# Shaping a nanobody against a DUF2914 domain

The surface covered by this nanobody consisted of β-strands and adjoining loops on a DUF2914 domain-containing protein from Acidobacteriota. Leucine, isoleucine and tryptophan side chains lay there among acidic and basic residues.

Target sequence: MIASMRSRWVLAACLVPLSFPLSAEESPLKATEVEVCEEIVDRACQGASRSFGPDVELVTFLTRIEGATGEAYVTHVWTFEGREVRRVKLPVKTSTYRTWSSKRVKGAPGKWRVEVLDPLGRSLGLVDFVVEPPREGP

Starting nanobody: QVQLAESGGGLVQPGGSLRLSCSASGGIFRLFQMGWYRQAPGKQRELVASILLLSGGDTNYADSVKGRFTISRDNVEKRVYLEMNNLKPEDTAVYYCNADDGDSEYWGQGTQVTVSS

Predicted structure:
């Protein structure tokens, strides 16, 4: 008789629905353009590539963000050989906005990733690129 | 290491003008970007204007200041300026100089701008 009371509590607890209202704060930002390049000129990437020579000083990550309403931001996260090395918070305004960050890569040959995150830490896009090792000397 | 010093803040009436100045020293040849952020009481720090120190000198402005504020640079003196015209009460904030060398960001201590009659 007593064992059936514990079973009743467990079954009743399992039948309570957990529902969260669908909410308007799920207004997701979207990255409609992600690109890495050597520099920005006239708000556009110059020297766009996924492979950069050993003498390149800076790589720039250009992102075009849509869907912002009021104050919003994205975060660029730079990763070298699987380790986060830079994080840059960037404001975005209105429904379409271009923004960029840069990372100094000279002397760090290897595999790089840069990723753009929304304010909830969700990925909006990423680019993998390589910095080539120095040529063997003469 | 990079050190930043702001000047030019103060009290001004609505419609007035101010010119902020930021001097950078230490390691400054690595800087690729400088700019101005501001923070009003109870609000998050926001970008006001930025300028690339590269040959193109591309600028970026917050929508709220476009047409009223102008960022410029002096590469000889290693300074950046913010010309602020037609100031409004909502421009009241602490203004921070910012610099970036592609590895780290650097910040000044801030200068107060107050727009009030």
């Amino acid at each position: 008789m007593i064992a059936s009371m514990r079973s009743r509590w467990v079954l009743a607890a399992c039948l309570v629905p957990l529902s969260f209202p669908l909410s308007a704060e799920e207004s997701p930002l979207k990255a409609t353009e992600v690109e890495v390049c050597e520099e920005i000129v006239d708000r556009a990437c110059q020297g766009a590539s996924r492979s950069f020579g050993p003498d390149v000083e800076l790589v720039t990550f250009l992102t075009r963000i849509e869907g912002a309403t009021g104050e919003a931001y994205v975060t660029h996260v730079w990763t070298f050989e699987g380790r986060e090395v830079r994080r840059v918070k960037l404001p975005v305004k209105t429904s379409t906005y271009r923004t960029w960050s840069s990372k100094r890569v000279k002397g760090a040959p290897g595999k790089w990733r840069v990723e753009v995150l929304d304010p909830l830490g969700r990925s909006l896009g990423l680019v993998d690129f390589v910095v080539e090792p120095p040529r063997e000397g003469p | 290491q990079v050190q930043l010093a702001e000047s030019g803040g103060g009290l001004v009436q609505p419609g007035g003008s101010l010119r902020l100045s930021c001097s950078a020293s230490g390691g400054i040849f690595r800087l690729f970007q400088m700019g101005w952020y501001r923070q009003a009481p109870g609000k998050q720090r926001e970008l006001v204007a930025s300028i690339l120190l590269l040959s193109g000198g591309d600028t970026n402005y917050a929508d709220s200041v476009k047409g009223r504020f102008t960022i410029s640079r002096d590469n000889v003196e290693k300074r950046v300026y913010l010309e602020m015209n037609n100031l409004k009460p909502e421009d009241t904030a602490v203004y921070y100089c910012n610099a970036d060398d592609g590895d780290s960001e650097y910040w000044g201590q801030g200068t107060q701008v107050t727009v009030s009659s």

Every structure and outcome here was computed, and none was confirmed by experiment. Numbering runs sequentially along each chain, and residues belong to the binder unless labelled as the target's. Each variant was built on the incumbent, the best design so far.

## Variant 1

When tryptophan in place of Phe32, isoleucine in place of Leu52 and glycine in place of Asp103 were modelled, the complex was greatly destabilized. No reliable pose emerged. Phe32 (CDR1) had rested against target Leu58 and Ser102, Leu52 (CDR2) had met target Ile40, and Asp103 (CDR3) had formed a salt bridge with target Lys103. Glycine could not supply that charge, but no edit could be blamed individually.

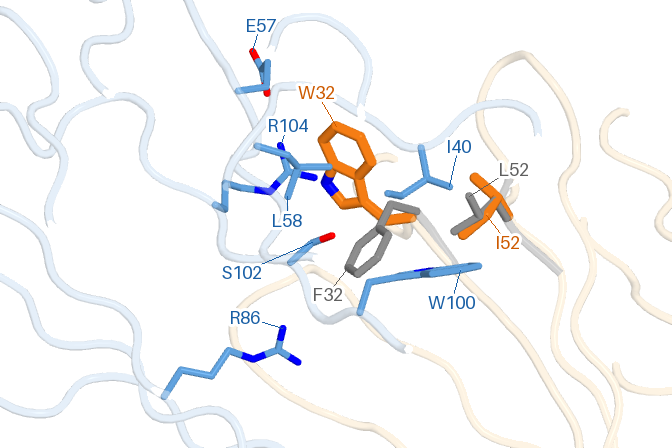
Trp32 and Ile52 (orange) are overlaid on the earlier pose, with old side chains gray and target Ile40, Leu58 and Ser102 blue. These views use one predicted model apiece and draw its polar contacts as dashes; the discussion ignores those that don't recur across predictions.

## Variant 2

Computed against the incumbent, phenylalanine in place of Leu31, glycine in place of Leu54, serine in place of Gly57 and aspartate in place of Ser104 were strongly negative for binding. Phe31 reached target Glu57 and Leu58, but the binder shifted and Arg30 lost target Arg104. New contacts thus did not guarantee improvement.

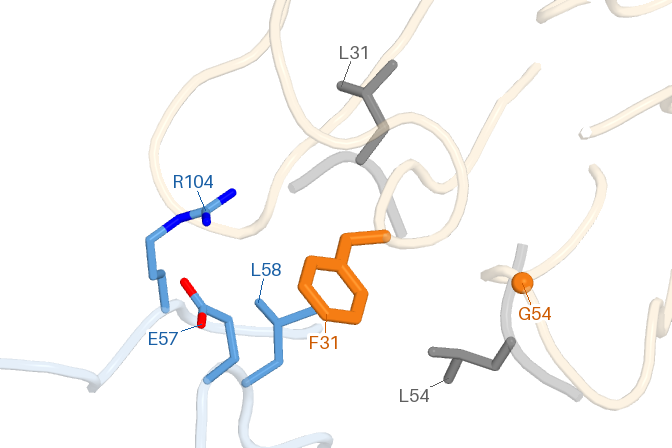
Phe31 and Gly54 appear with target Glu57, Leu58 and Arg104, the old binder overlaid on the new pose.

## Variant 3

In the prediction, tyrosine in place of Phe32 appeared to boost binding. The CDR1 ring still lay against target Leu58 and Ser102, and the added hydroxyl allowed a hydrogen bond to the latter's backbone. This probably outweighed the loss of Glu46's salt bridge to target Lys93. The variant became the incumbent.

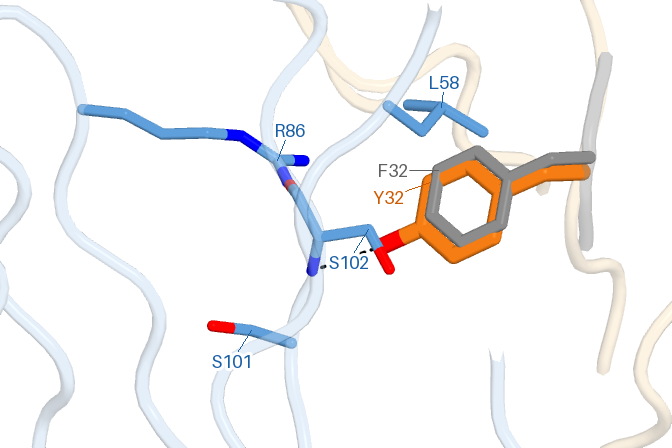
Tyrosine replaces Phe32 beside target Leu58 and Ser102.

## Variant 4

Phenylalanine in place of Leu52 brought a large loss of predicted affinity. Leucine had touched target Ile40 and Trp100, whereas the ring kept only the former, perhaps fitting poorly in this arrangement of CDR2.

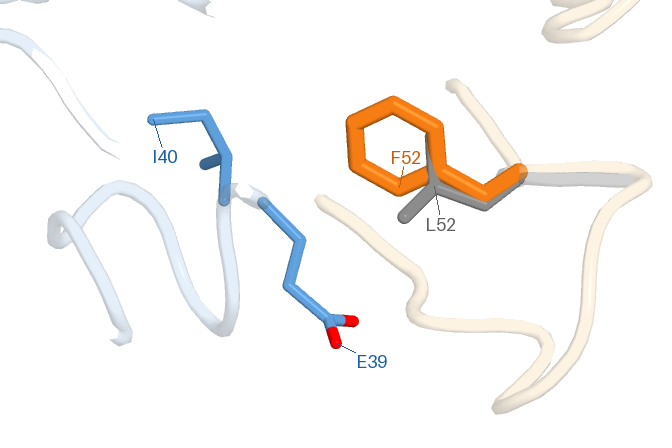
Phe52 appears with target Glu39 and Ile40, the old binder overlaid on the new pose.

## Variant 5

Serine in place of both Thr59 and Asp101, with asparagine in place of both Asp103 and Glu105, was predicted to be highly unfavorable for binding. The binder could not be placed reliably. Stripping acids from CDR3 plausibly weakened its attraction to target Arg86, Lys103 and Arg104.

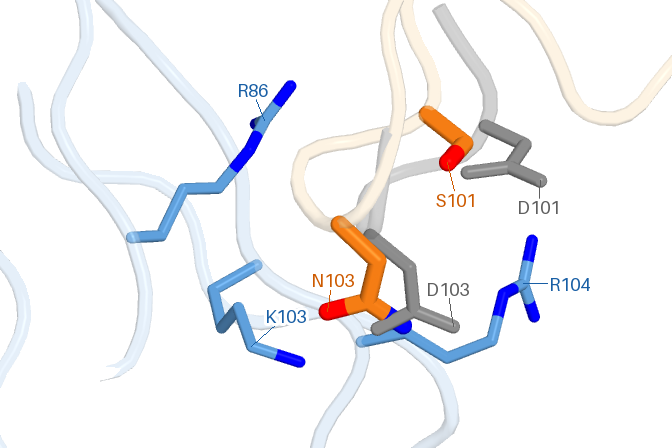
Asn103 and Ser101 are overlaid on the earlier pose near target Arg86, Lys103 and Arg104.

## Variant 6

Once glutamate stood in place of Asp103, the modelled interaction was undermined. The longer acid kept the salt bridge to target Lys103 and touched target Arg104, while Tyr32 gained a hydrogen bond to target Arg86. These contacts did not explain the decline.

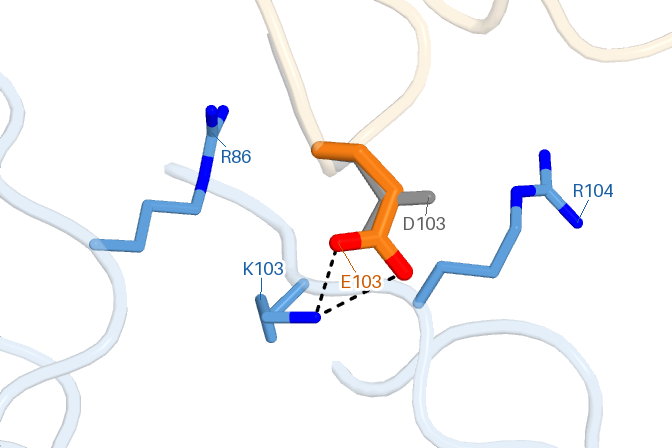
Glutamate replaces Asp103 near target Lys103 and Arg104.

## Variant 7

When phenylalanine in place of Tyr32, arginine in place of Ser55 and tyrosine in place of Asp58 were modelled, the complex was destabilized. The binder moved, and each position lost hydrogen bonding: 32 to target Ser102, 55 to target Glu39, and 58 to the backbone of target Asp42 and Arg43. Tyr58's contact with target Val41 apparently did not compensate.

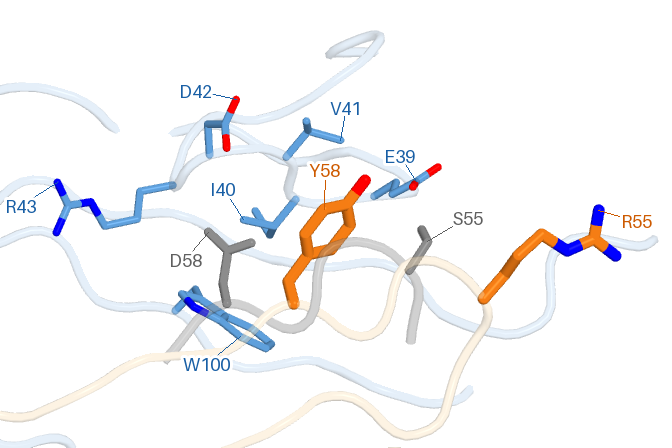
Tyr58 and Arg55 appear with target Glu39, Val41, Asp42 and Arg43.

## Variant 8

Serine in place of Gly102 was computed to be strongly negative for binding. This CDR3 glycine had bonded backbone to backbone with target Arg104. Serine bonded to target Arg86 and Arg104, but the main-chain pairing disappeared, suggesting that even a small side chain disturbed the loop.

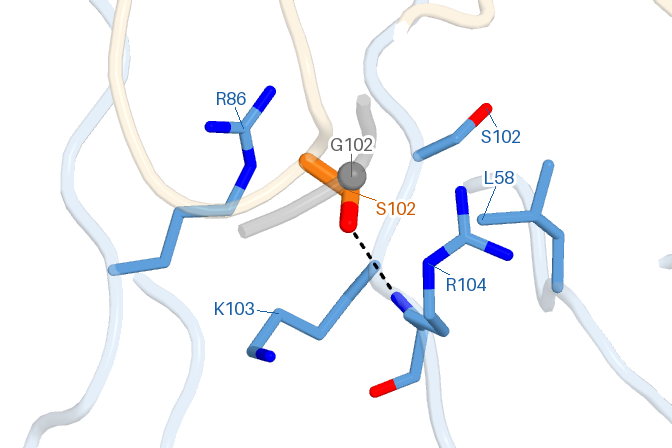
Serine replaces Gly102 near target Arg86, Lys103 and Arg104.

## Variant 9

Asparagine in place of Ile28, phenylalanine in place of Tyr32 and aspartate in place of Ser104 appeared to compromise predicted binding severely. Positions 28 and 104 made little or no contact either way. Losing the hydroxyl's bond to target Ser102 probably contributed, although the other edits may have altered loop shape.

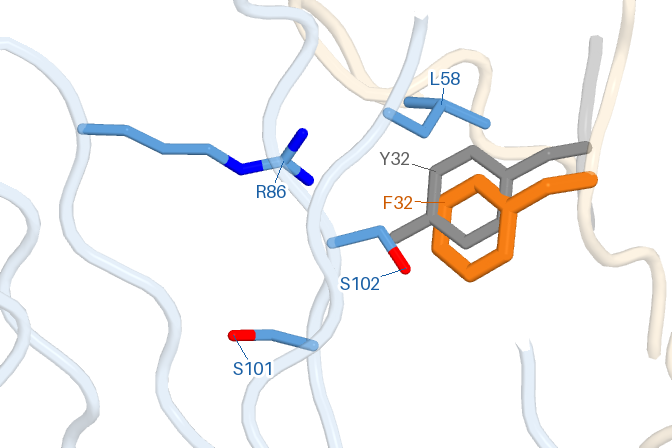
Phenylalanine replaces Tyr32 beside target Leu58 and Ser102.

## Variant 10

Tyrosine in place of Arg30, lysine in place of Ser55 and aspartate in place of Glu105 gave a steep loss of predicted affinity. Arg30 had lain against target Arg104, and Ser55 had hydrogen-bonded to target Glu39. Without a dependable new pose, the cause remained unclear.

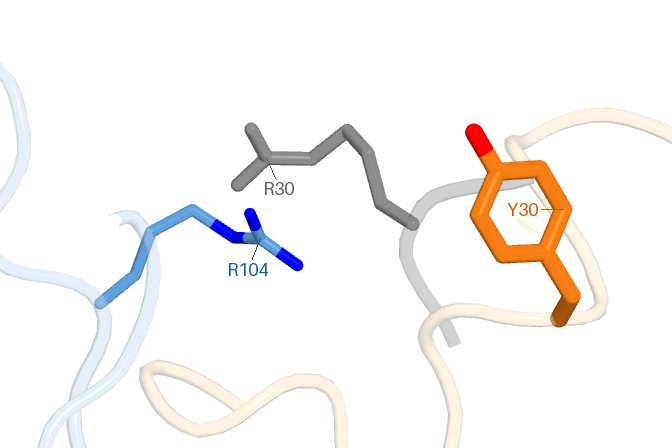
Tyr30 is overlaid on the earlier pose beside target Arg104.

## Variant 11

Phenylalanine in place of Leu52, arginine in place of Ser55 and glycine in place of Asp58 were together predicted to favor binding. In a shifted pose, Phe52 met target Glu39, Ile40 and Leu58. The Gly58 backbone bonded to target Glu39, which Arg55 only grazed, and Tyr32 left target Ser102 for target Glu57 and Arg104.

Since Phe52 alone had fared badly, its value depended on its neighbors; glycine may have let CDR2 settle around the ring. All three edits entered the incumbent.

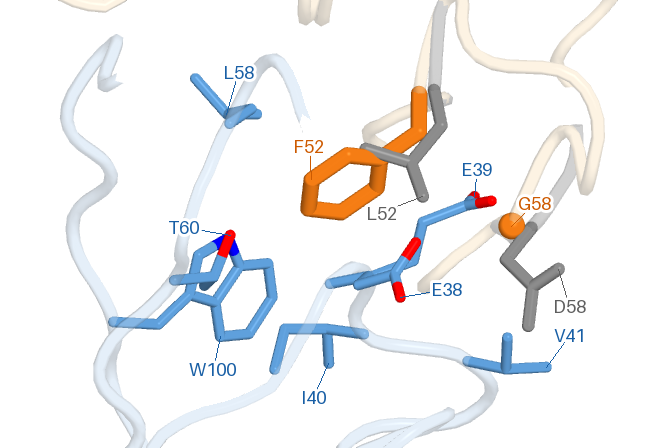
Gly58 and Phe52 appear with target Glu39, Ile40 and Leu58, the old binder overlaid on the new pose.

## Variant 12

Once lysine stood in place of each of Leu54, Gly57 and Asp103, the modelled interaction was badly undermined, leaving no trustworthy pose. Leu54 and Gly57 had both engaged target Glu39, and Asp103 had paired with target Lys103 and Arg104. Reversing that charge probably introduced repulsion, though its effect was not isolated.

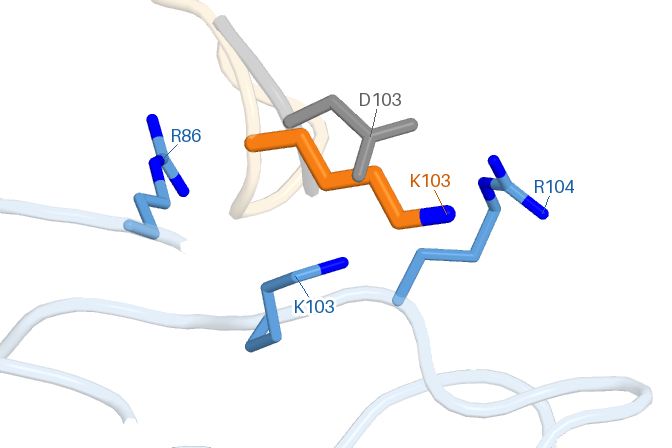
Binder Lys103 is overlaid on the earlier pose near target Lys103 and Arg104.

## Variant 13

When glutamate in place of Asp103 was modelled on this incumbent, the complex was destabilized. The salt bridge to target Lys103 survived, but that to target Arg104 did not. The shorter acid seemingly fitted better here.

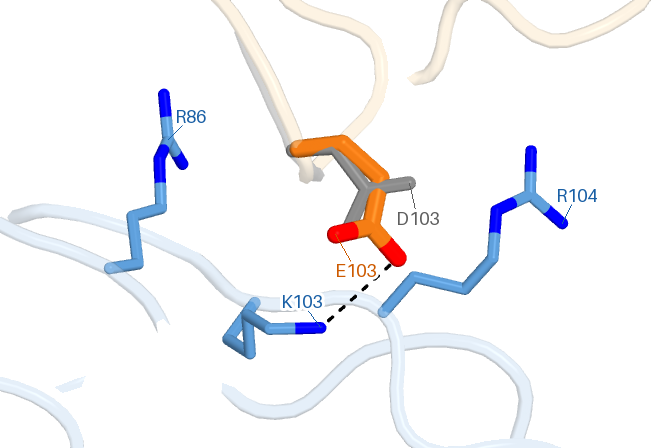
Glutamate replaces Asp103 near target Arg86, Lys103 and Arg104.

## Variant 14

Computed against the incumbent, asparagine in place of Asp101 was roughly flat for binding. Either residue only brushed target Arg104, so this charge seemed dispensable. Tyr32 lost its hydrogen bond to target Glu57, and the edit was not kept.

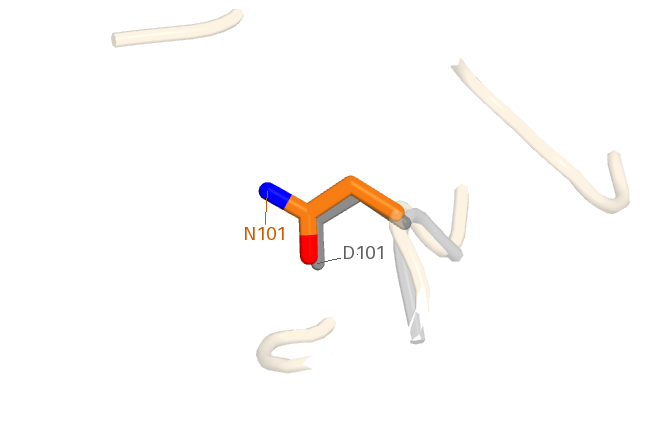
Asparagine replaces Asp101, with no target residue close enough to draw.

## Variant 15

Glycine in place of both Ile28 and Phe29, glutamate in place of Asp103 and glutamine in place of Glu105 appeared to boost predicted binding. The contacts did not explain why: positions 28 and 29 had no steady partner, position 105 still skimmed target Arg86, and Glu103 kept only target Lys103. Because Glu103 alone had been unfavorable, the gain presumably depended on the accompanying edits, perhaps through a more flexible CDR1. All four were carried forward.

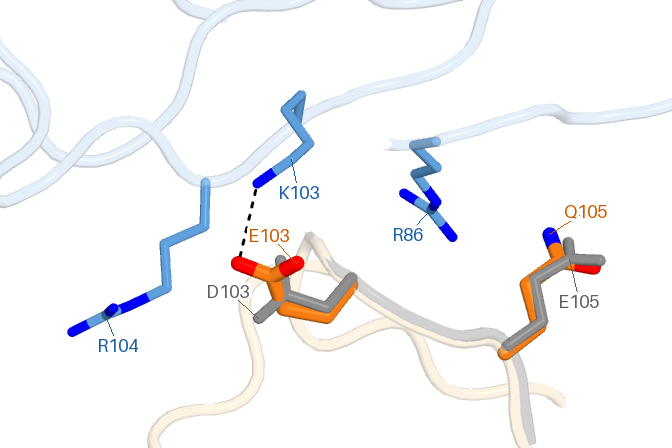
Glu103 and Gln105 appear with target Arg86, Lys103 and Arg104.

## Variant 16

Proline in place of Gly102 produced a large loss of predicted affinity, with no credible pose. Proline lacks an amide hydrogen and restricts the backbone, either of which could have broken the pairing with target Arg104.

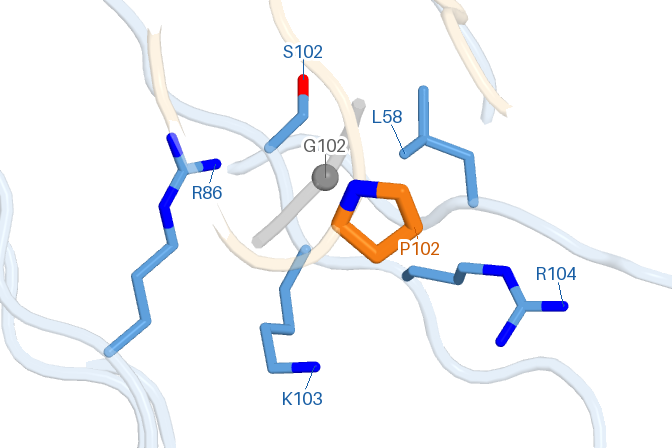
Pro102 is overlaid on the earlier pose near target Lys103 and Arg104.

## Variant 17

Phenylalanine in place of Tyr32, methionine in place of Phe52, proline in place of Leu54 and arginine in place of Gly102 were predicted to be very unfavorable for binding. The pose was uncertain. The edits removed the hydroxyl near target Glu57, changed the side chains against target Glu39 and added positive charge near target Arg104, any of which might have mattered.

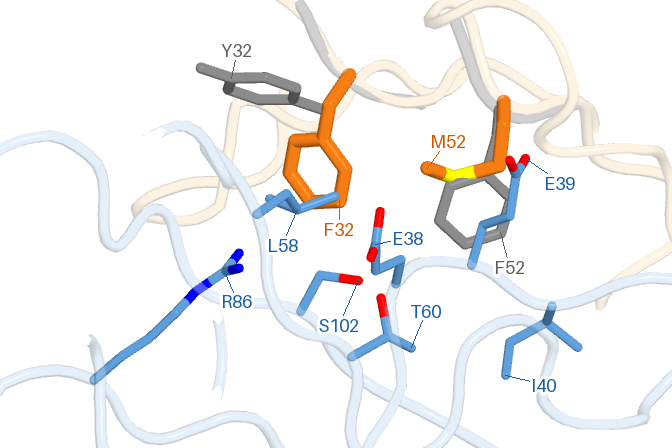
Met52 and Phe32 are overlaid on the earlier pose near target Glu39, Ile40 and Leu58.

## Variant 18

Once tyrosine stood in place of Asp101, the modelled interaction was severely undermined, and no convincing pose remained. Aspartate had scarcely reached target Arg104 and asparagine had been tolerated, so bulk seemed a likelier cause than lost charge.

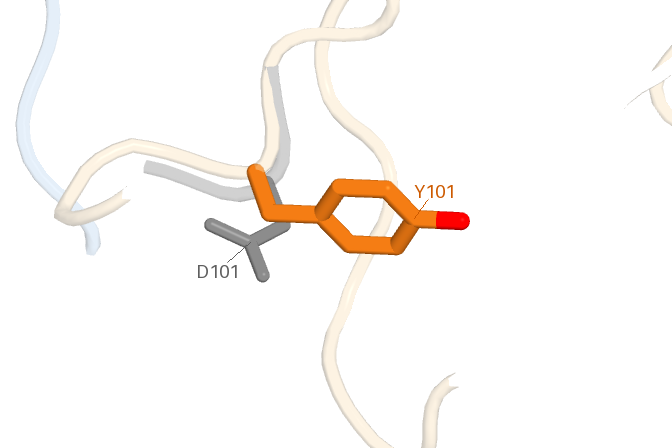
Tyr101 is overlaid on the earlier pose, with no target residue close enough to draw.

## What the predictions favored

Variant 15 was the best design overall, with a confidently modelled interface and far better predicted binding than the start.

Final nanobody: QVQLAESGGGLVQPGGSLRLSCSASGGGGRLYQMGWYRQAPGKQRELVASIFLLRGGGTNYADSVKGRFTISRDNVEKRVYLEMNNLKPEDTAVYYCNADDGESQYWGQGTQVTVSS

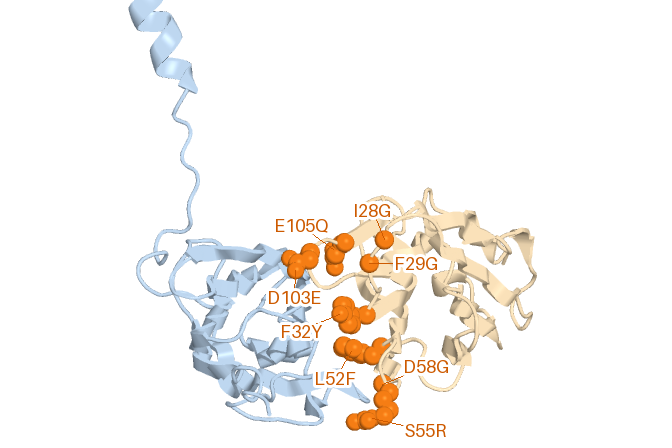
The final complex shows the target in pale blue, the binder in pale orange and side chains changed from the start as orange spheres.

The predictions favored aromatic residues around target Leu58: Tyr32, which also hydrogen-bonded to target Glu57 and Arg104, and Phe52, which also covered target Ile40. Phe52 was favored only when it arrived with Arg55 and Gly58. Glycines 56 to 58 offered their backbones to target Glu39.

In CDR3, the favored arrangement was glycine at 102, pairing with the backbone of target Arg104, an acid at 103 facing target Lys103, and a compact residue at 101. Other contacts went untested by edits, including Asp100 with target Arg86, framework Leu47 and Asn60 with target Trp100, Glu46 with target Lys93, and Lys66 with target Asp42.

The predictions argued against replacing Gly102, putting a bulky ring at 101, or lengthening Asp103 on its own. Variants that removed the Tyr32 hydroxyl or the acid at 103 also fared poorly, although always alongside other edits.